# Substitutions in a minibinder against a barstar domain protein

The target is a barstar (barnase inhibitor) domain-containing protein from Nitrospirota.

Target sequence: MTSKSTPALTNYLESTKAPWTSLLLIAPEQRAESLVHPPTGLTLKIVKGRHCKTPATLFAEFARALEFPDYFGHNWDALEECLTDLEWLPAKGYILLITDAASVLSSDETEFETFLEILRDAGEAWGSGQAGMGARRATPFHVLFAVSERERATRAHWGMKDIRAEPNRTKTTRQRQPKPRPSRS

Starting binder sequence: YEAEVRRIERQLREVQAELRRLAAQPGQGPAQRREFKRVLRRKLQLFKELAQALRALAAAQRAASGQ

Here is the predicted structure of the unmutated complex.
Amino acid sequence: MTSKSTPALTNYLESTKAPWTSLLLIAPEQRAESLVHPPTGLTLKIVKGRHCKTPATLFAEFARALEFPDYFGHNWDALEECLTDLEWLPAKGYILLITDAASVLSSDETEFETFLEILRDAGEAWGSGQAGMGARRATPFHVLFAVSERERATRAHWGMKDIRAEPNRTKTTRQRQPKPRPSRS
Amino acid sequence: YEAEVRRIERQLREVQAELRRLAAQPGQGPAQRREFKRVLRRKLQLFKELAQALRALAAAQRAASGQ
């Protein structure tokens, strides 16, 4: 199967409008990286959520994945400053795919809320044409939190809506699925 | 127009330096976050003003050179 993003996901990733963060619901056997293909001109950066369990490790992983400059101060303000800058990663838009997202700040709901606030504020700055130094107009900026259904349930409040990697999963055959469930039970 | 662009560029450098200083502080309490956000909003507004000033300058230059 070709690994193309669906039209709905592609339209979302090219949008300069909120929402800036979304849950990418994936099946247990899928790799999130295989489901997200950046449209032309947009850059995709993979952030490993298993490396983001605490703020300190989250800062290090963002610095690695987004190539933050040496002046990055490894705190929330520094993260927001770098995310609204990105002059070292020029692109027509940005996609941050956080894999294993259930691990992100998994024991600290207050820090998770701070993280989401920063991501949404960065998205608003890019989407309104106010981020970066390149005199750009509205620029897409989206963060996808990849989780399975089981992982989604491990956090009571994600603060964002789902988006499907394959919205018609269709199903071509599924027909709807007669689902077999009964046949095995 | 050119003087306005240079003035905004200078203000952006000053604000960027202040953001780096604030981002280097170890504490991240609510008051510090609010101060950082105010300065960050100022940077973002200056960038929007710079983009507008650059477009106005380019339009004036095209009009003058076409004459």

All structures and binding changes here are computed rather than measured, with each outcome reflecting how a structure prediction model scores the variant's interface.

## 1. p.Lys43Ala

The substitution p.Lys43Ala scores far below the starting design, our first reference. Lys43, on binder helix 2, forms a salt bridge with the target's Glu81. With alanine, the binder cannot be placed confidently, plausibly because that charge pairing is gone.

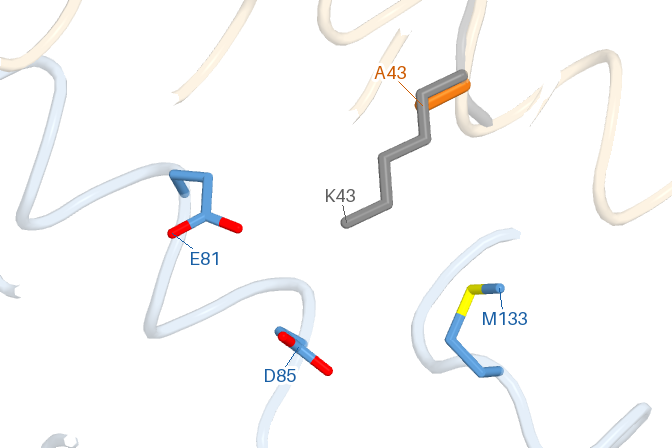
Binder p.Lys43Ala laid onto the reference pose, with the old side chain gray, the new one orange and target Glu81, Asp85 and Met133 blue. The close-ups each come from a single predicted structure, whose polar contacts are dashed; the text counts only contacts that most of the models share.

## 2. p.Ala23Leu

On helix 1, p.Ala23Leu is expected to reduce affinity. Ala23 rests against target Asp77 and Ala78 while its backbone hydrogen-bonds to Asn75. The leucine variant has no reliable pose, suggesting that this close approach suits a small side chain.

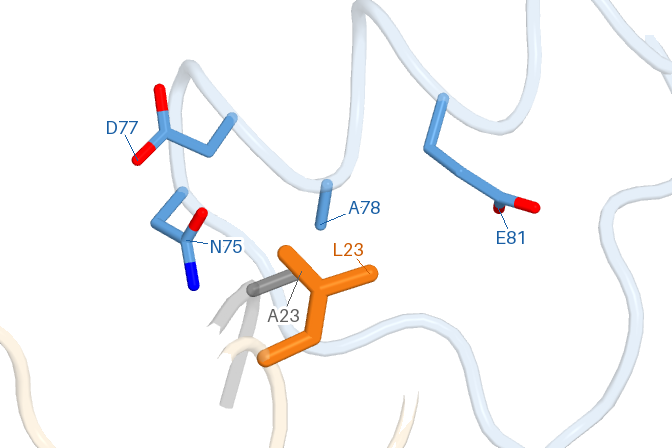
Binder p.Ala23Leu beside target Asn75, Asp77 and Ala78.

## 3. p.Phe47Ser

With p.Phe47Ser on helix 2, the modelled interaction gets much stronger, and this variant becomes the reference. Phenylalanine lies along the target loop from Gln130 to Met133, whereas serine touches Gln130 and hydrogen-bonds to its backbone. Elsewhere, binder Gln16 gains contact with Met133, and binder Leu44 makes a backbone hydrogen bond to Gln130. Removing the bulky ring may let the loop settle against the binder.

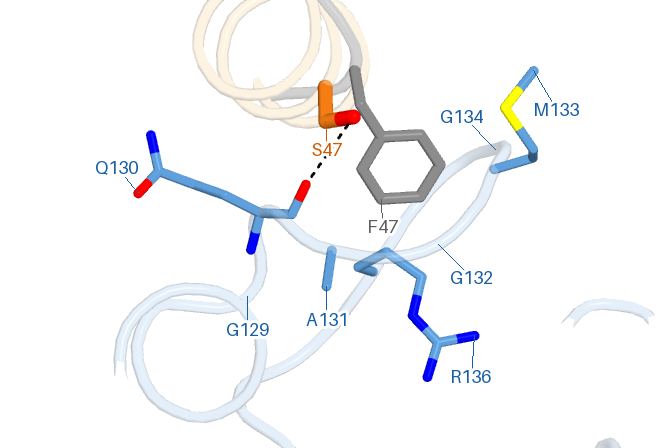
Binder p.Phe47Ser with the target loop around Gln130 to Gly134.

## 4. p.Leu50Phe

The p.Leu50Phe variant scores about level with the reference and is not kept. On helix 2, Leu50 touches target Gly134. Phenylalanine also reaches Ala135, but the extra nonpolar contact brings no evident benefit.

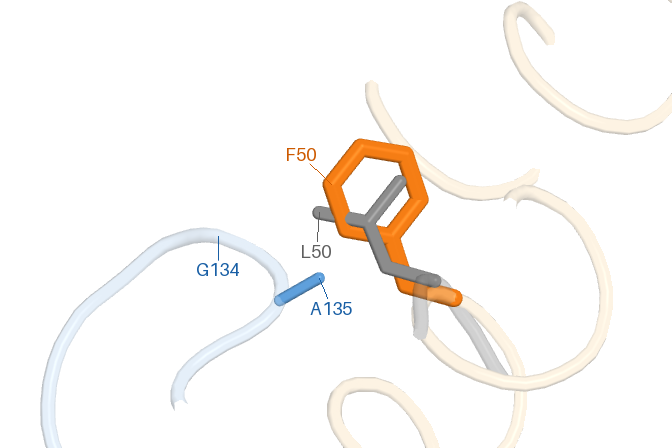
Binder p.Leu50Phe near target Gly134 and Ala135.

## 5. p.Leu19Phe

The variant carrying p.Leu19Phe is expected to be a much weaker binder. Leu19, on helix 1, only grazes target Glu81, and with phenylalanine no dependable binding arrangement emerges. The rigid ring may be too large to fit against the target helix.

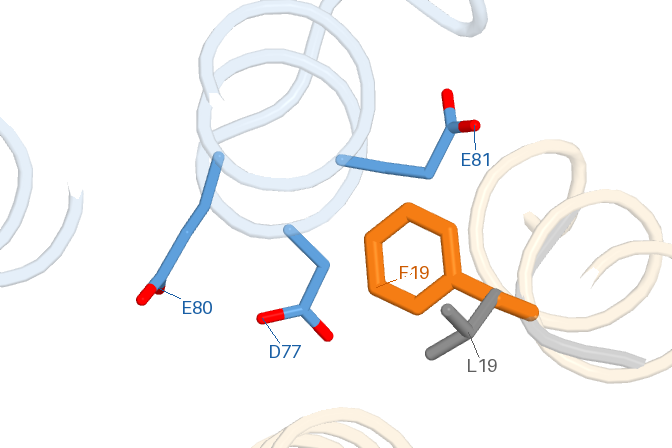
Binder p.Leu19Phe overlaid on the reference pose, with target Asp77, Glu80 and Glu81.

## 6. p.Gln28Arg

In the binder's loop, p.Gln28Arg leaves predicted affinity essentially unchanged, so the reference stays. Both side chains lean on target Asn75. Binder Arg20 gains a salt bridge to target Glu87, yet neither this nor the added positive charge yields an advantage.

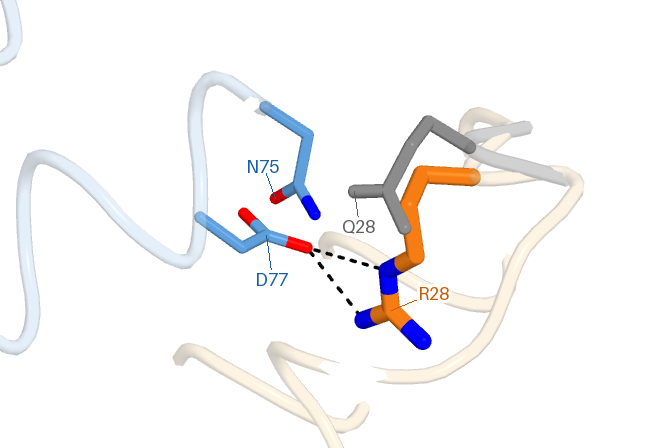
Binder p.Gln28Arg beside target Asn75 and Asp77.

## 7. p.Gln16Asn

The p.Gln16Asn variant is far inferior by the score. From helix 1, Gln16 hydrogen-bonds to target Glu81 and contacts Met133. Asparagine loses that bond and scarcely reaches Met133, and the backbone bond from binder Leu44 to target Gln130 also disappears. Both side chains end in an amide, so glutamine's extra carbon of reach probably matters.

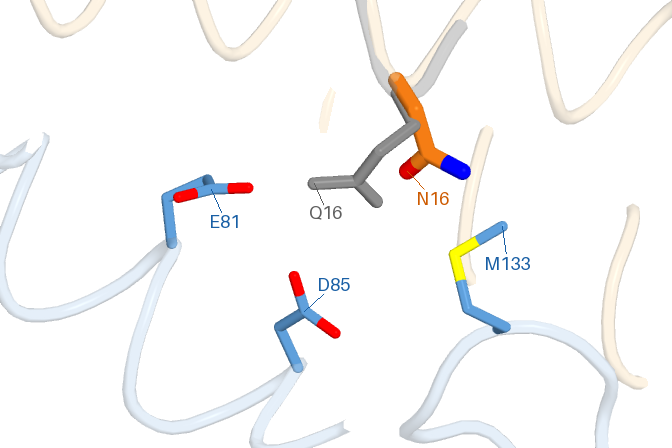
Binder p.Gln16Asn with target Glu81, Asp85 and Met133.

## 8. p.Leu50Tyr

With p.Leu50Tyr, the modelled interaction holds steady, and leucine is retained. Like phenylalanine, tyrosine extends the contact from target Gly134 to Ala135, and its hydroxyl finds no hydrogen bond to the target. This position seems indifferent among these large side chains.

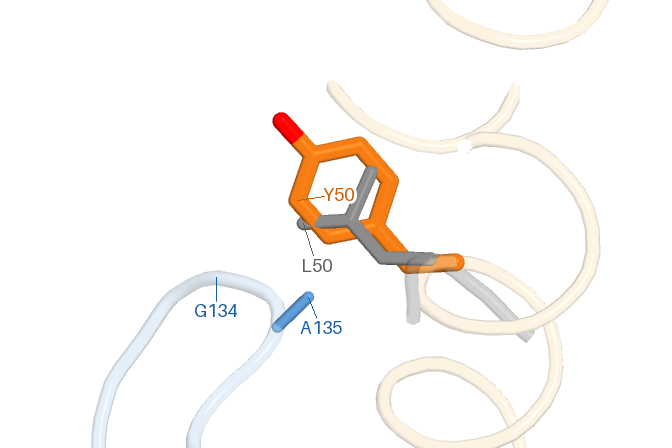
Binder p.Leu50Tyr near target Gly134 and Ala135.

## 9. p.Phe36Asp

On helix 2, p.Phe36Asp is expected to reduce affinity sharply. Phe36 lies across target Asp77, Glu80 and Glu81, and aspartate leaves the binder's placement uncertain. The substitution removes a broad packing surface and puts negative charge beside acidic residues, and either could hurt.

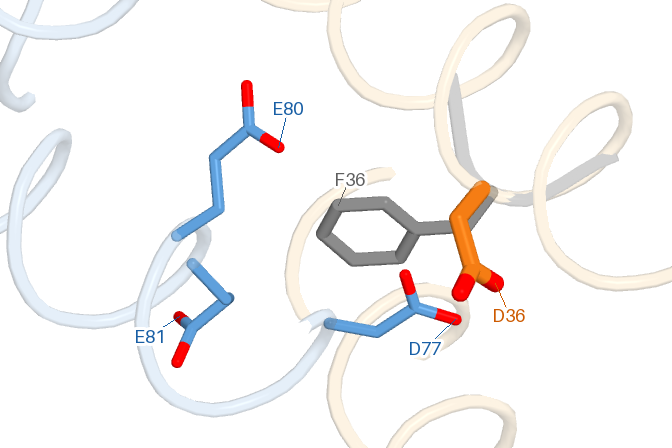
Binder p.Phe36Asp laid onto the reference pose, with target Asp77, Glu80 and Glu81.

## 10. p.Leu19Val

The p.Leu19Val variant scores above the reference and replaces it, carrying Ser47 along. Valine sits against target Glu81, which leucine only brushes. Meanwhile, binder Gln16 loses contact with target Met133, and Ser47 loses its hydrogen bond to Gln130. Given the phenylalanine result, a compact side chain may seat helix 1 well enough to outweigh those losses.

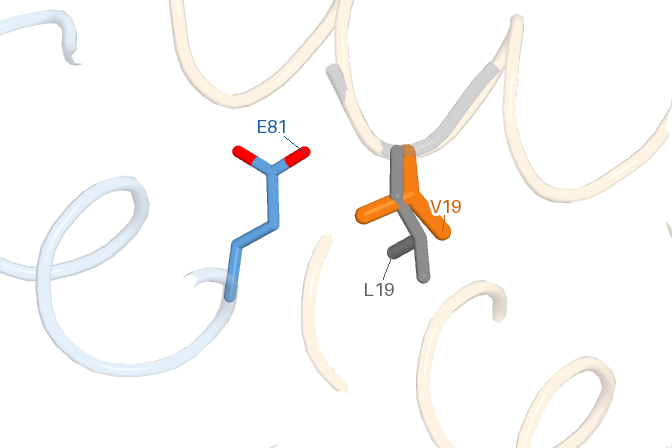
Binder p.Leu19Val beside target Glu81.

## 11. p.Arg33Met

The modelled interaction gets much weaker with p.Arg33Met. Arg33, on helix 2, forms salt bridges with target Asp77 and Glu80 and touches Ile118. Methionine is long but uncharged, and the variant has no convincing pose, which points to the charge as the important feature.

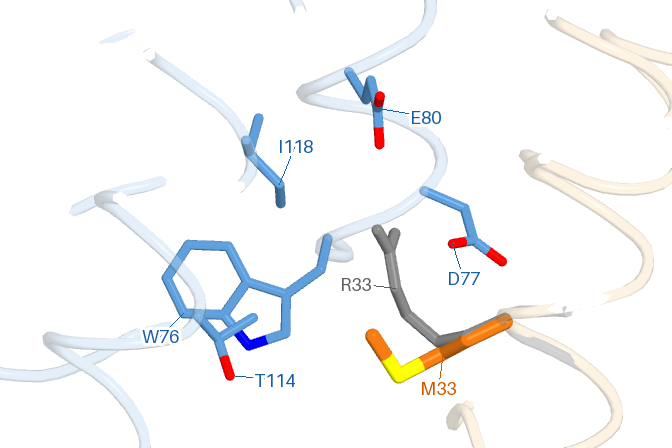
Binder p.Arg33Met overlaid on the reference pose, with target Asp77, Glu80 and Ile118.

## 12. p.Leu54Tyr

The p.Leu54Tyr variant is comparable to the reference by the score and is not carried forward. Leu54, farther along helix 2, has no consistent contact with the target. Tyrosine reaches target Ala135, but contact at this edge again appears to add little.

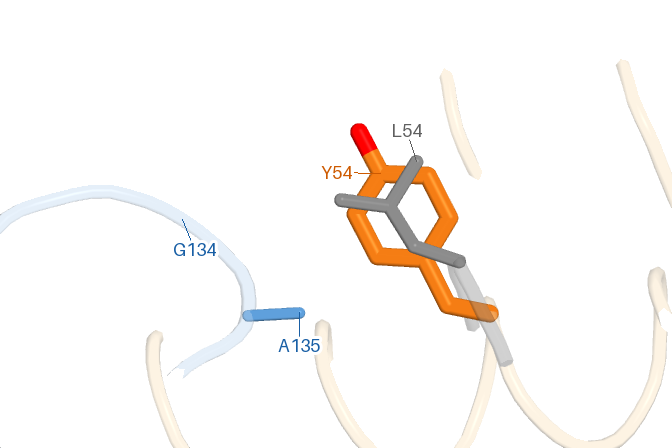
Binder p.Leu54Tyr near target Gly134 and Ala135.

## 13. p.Arg20Ile

With p.Arg20Ile on helix 1, the design is expected to be a far weaker binder. Arg20 lies against target Tyr71, hydrogen-bonds to it and forms a salt bridge with Glu81. Isoleucine can supply neither polar interaction, which may be why the complex is no longer predicted with confidence.

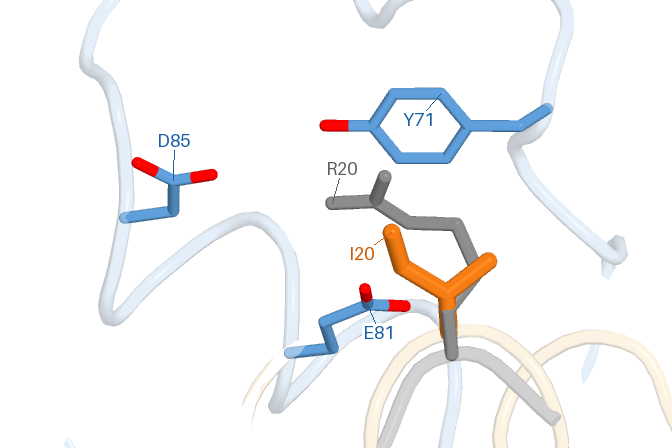
Binder p.Arg20Ile laid onto the reference pose, with target Tyr71, Glu81 and Asp85.

## 14. p.Leu44Ile

The p.Leu44Ile variant scores far below the reference. Leu44, on helix 2, nestles against target Ala125 and Gln130, while the isoleucine variant lacks a trustworthy pose. The two residues are isomers, so shape is the likely cause: isoleucine branches nearer the backbone and is also less favorable in a helix.

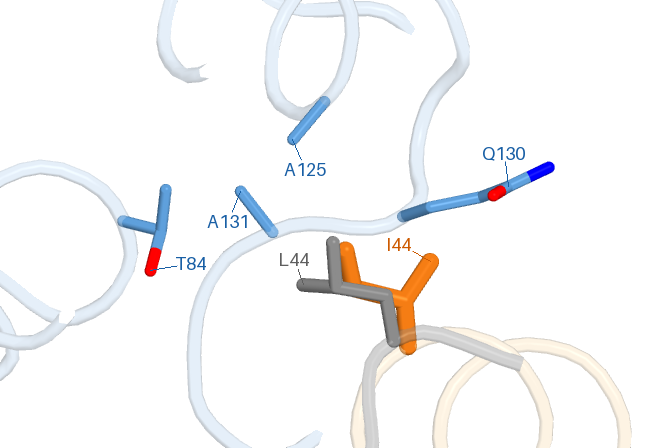
Binder p.Leu44Ile with target Thr84, Ala125 and Gln130.

## 15. p.Phe36Asn

By the score, p.Phe36Asn is far inferior to the reference. Without the ring that covers target Asp77, Glu80 and Glu81, the binder again cannot be placed reliably. Asparagine is neutral, so lost packing explains both substitutions at this position better than charge repulsion alone.

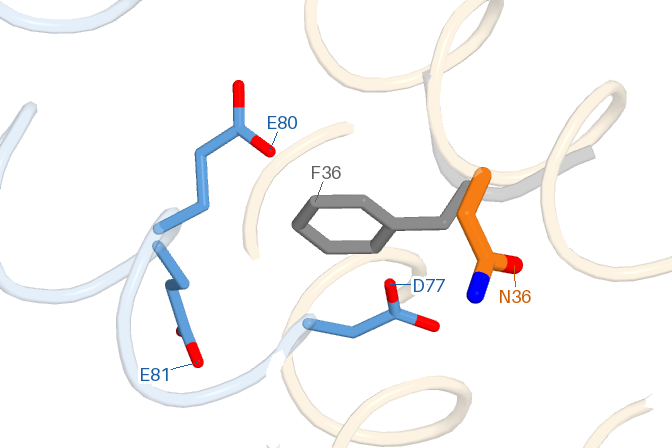
Binder p.Phe36Asn overlaid on the reference pose, with target Asp77, Glu80 and Glu81.

## 16. p.Ala23Leu

Now made alongside Val19 and Ser47, p.Ala23Leu is expected to reduce affinity greatly. Leucine keeps alanine's contacts with target Ala78 and Glu81 and adds Asp77, but loses the backbone hydrogen bond to Asn75. Binder Arg20 also loses its salt bridge to Glu81, and binder Phe36 its contact with Glu80. The added bulk seems to push neighboring interactions apart.

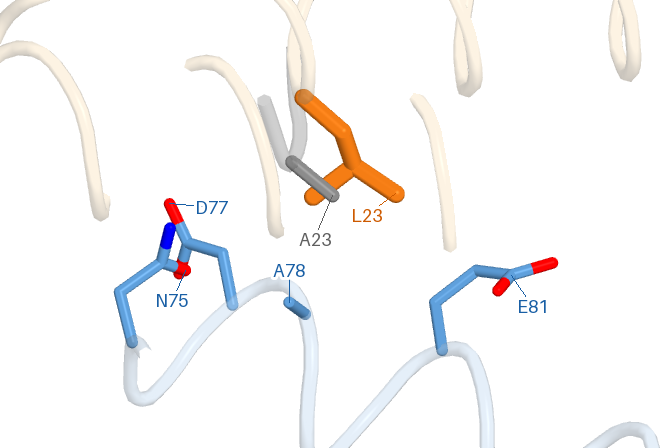
Binder p.Ala23Leu with target Asn75, Asp77, Ala78 and Glu81.

## 17. p.Ser47Asn

The substitution p.Ser47Asn is expected to enhance affinity and is kept. In the reference, Ser47 only skims target Gln130. Asparagine hydrogen-bonds to the backbone of both Gln130 and Gly132 and rests against Gln130 and Gly134. Its longer polar side chain probably spans a gap that serine no longer bridges.

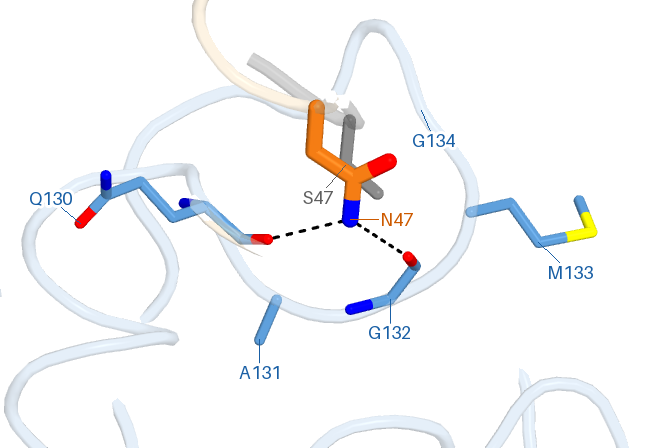
Binder p.Ser47Asn beside target Gln130, Gly132 and Gly134.

## What this target wants from a binder

The best design overall carries p.Leu19Val and p.Phe47Asn, the latter by way of serine. It scores far above the start, and its interface is predicted with confidence.

Final binder sequence: YEAEVRRIERQLREVQAEVRRLAAQPGQGPAQRREFKRVLRRKLQLNKELAQALRALAAAQRAASGQ

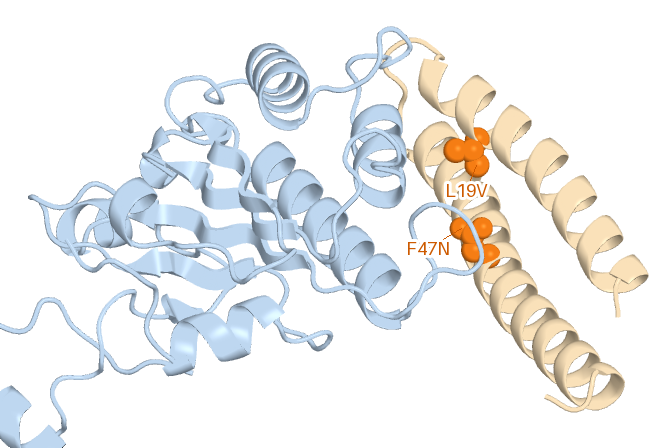
The whole final complex, with the target pale blue, the binder pale orange and side chains that differ from the start as orange spheres.

Against the target's acidic helix, which presents Asp77, Glu80 and Glu81, the predictions favor long, positive or polar binder side chains: Arg20, Arg33 and Gln16. Lys43 matters in the starting design, although its salt bridge is not among the final contacts. Binder Lys37 and Leu40 also meet this helix, but no variant tests them.

For packing, the predictions favor particular shapes on the binder: a broad ring at Phe36, leucine at 44, compact valine at 19 and small alanine at 23. Facing the target loop around Gln130, they prefer a modest polar residue at binder position 47 that can hydrogen-bond to backbone, with asparagine the best of those tried.

They argue against adding bulk at 19 or 23, shortening Gln16, removing the positive charges at 20, 33 or 43, trading Phe36 for a small polar residue, or moving the branch of Leu44. Arginine at 28 and aromatic rings at 50 or 54 are tolerated but bring no predicted gain.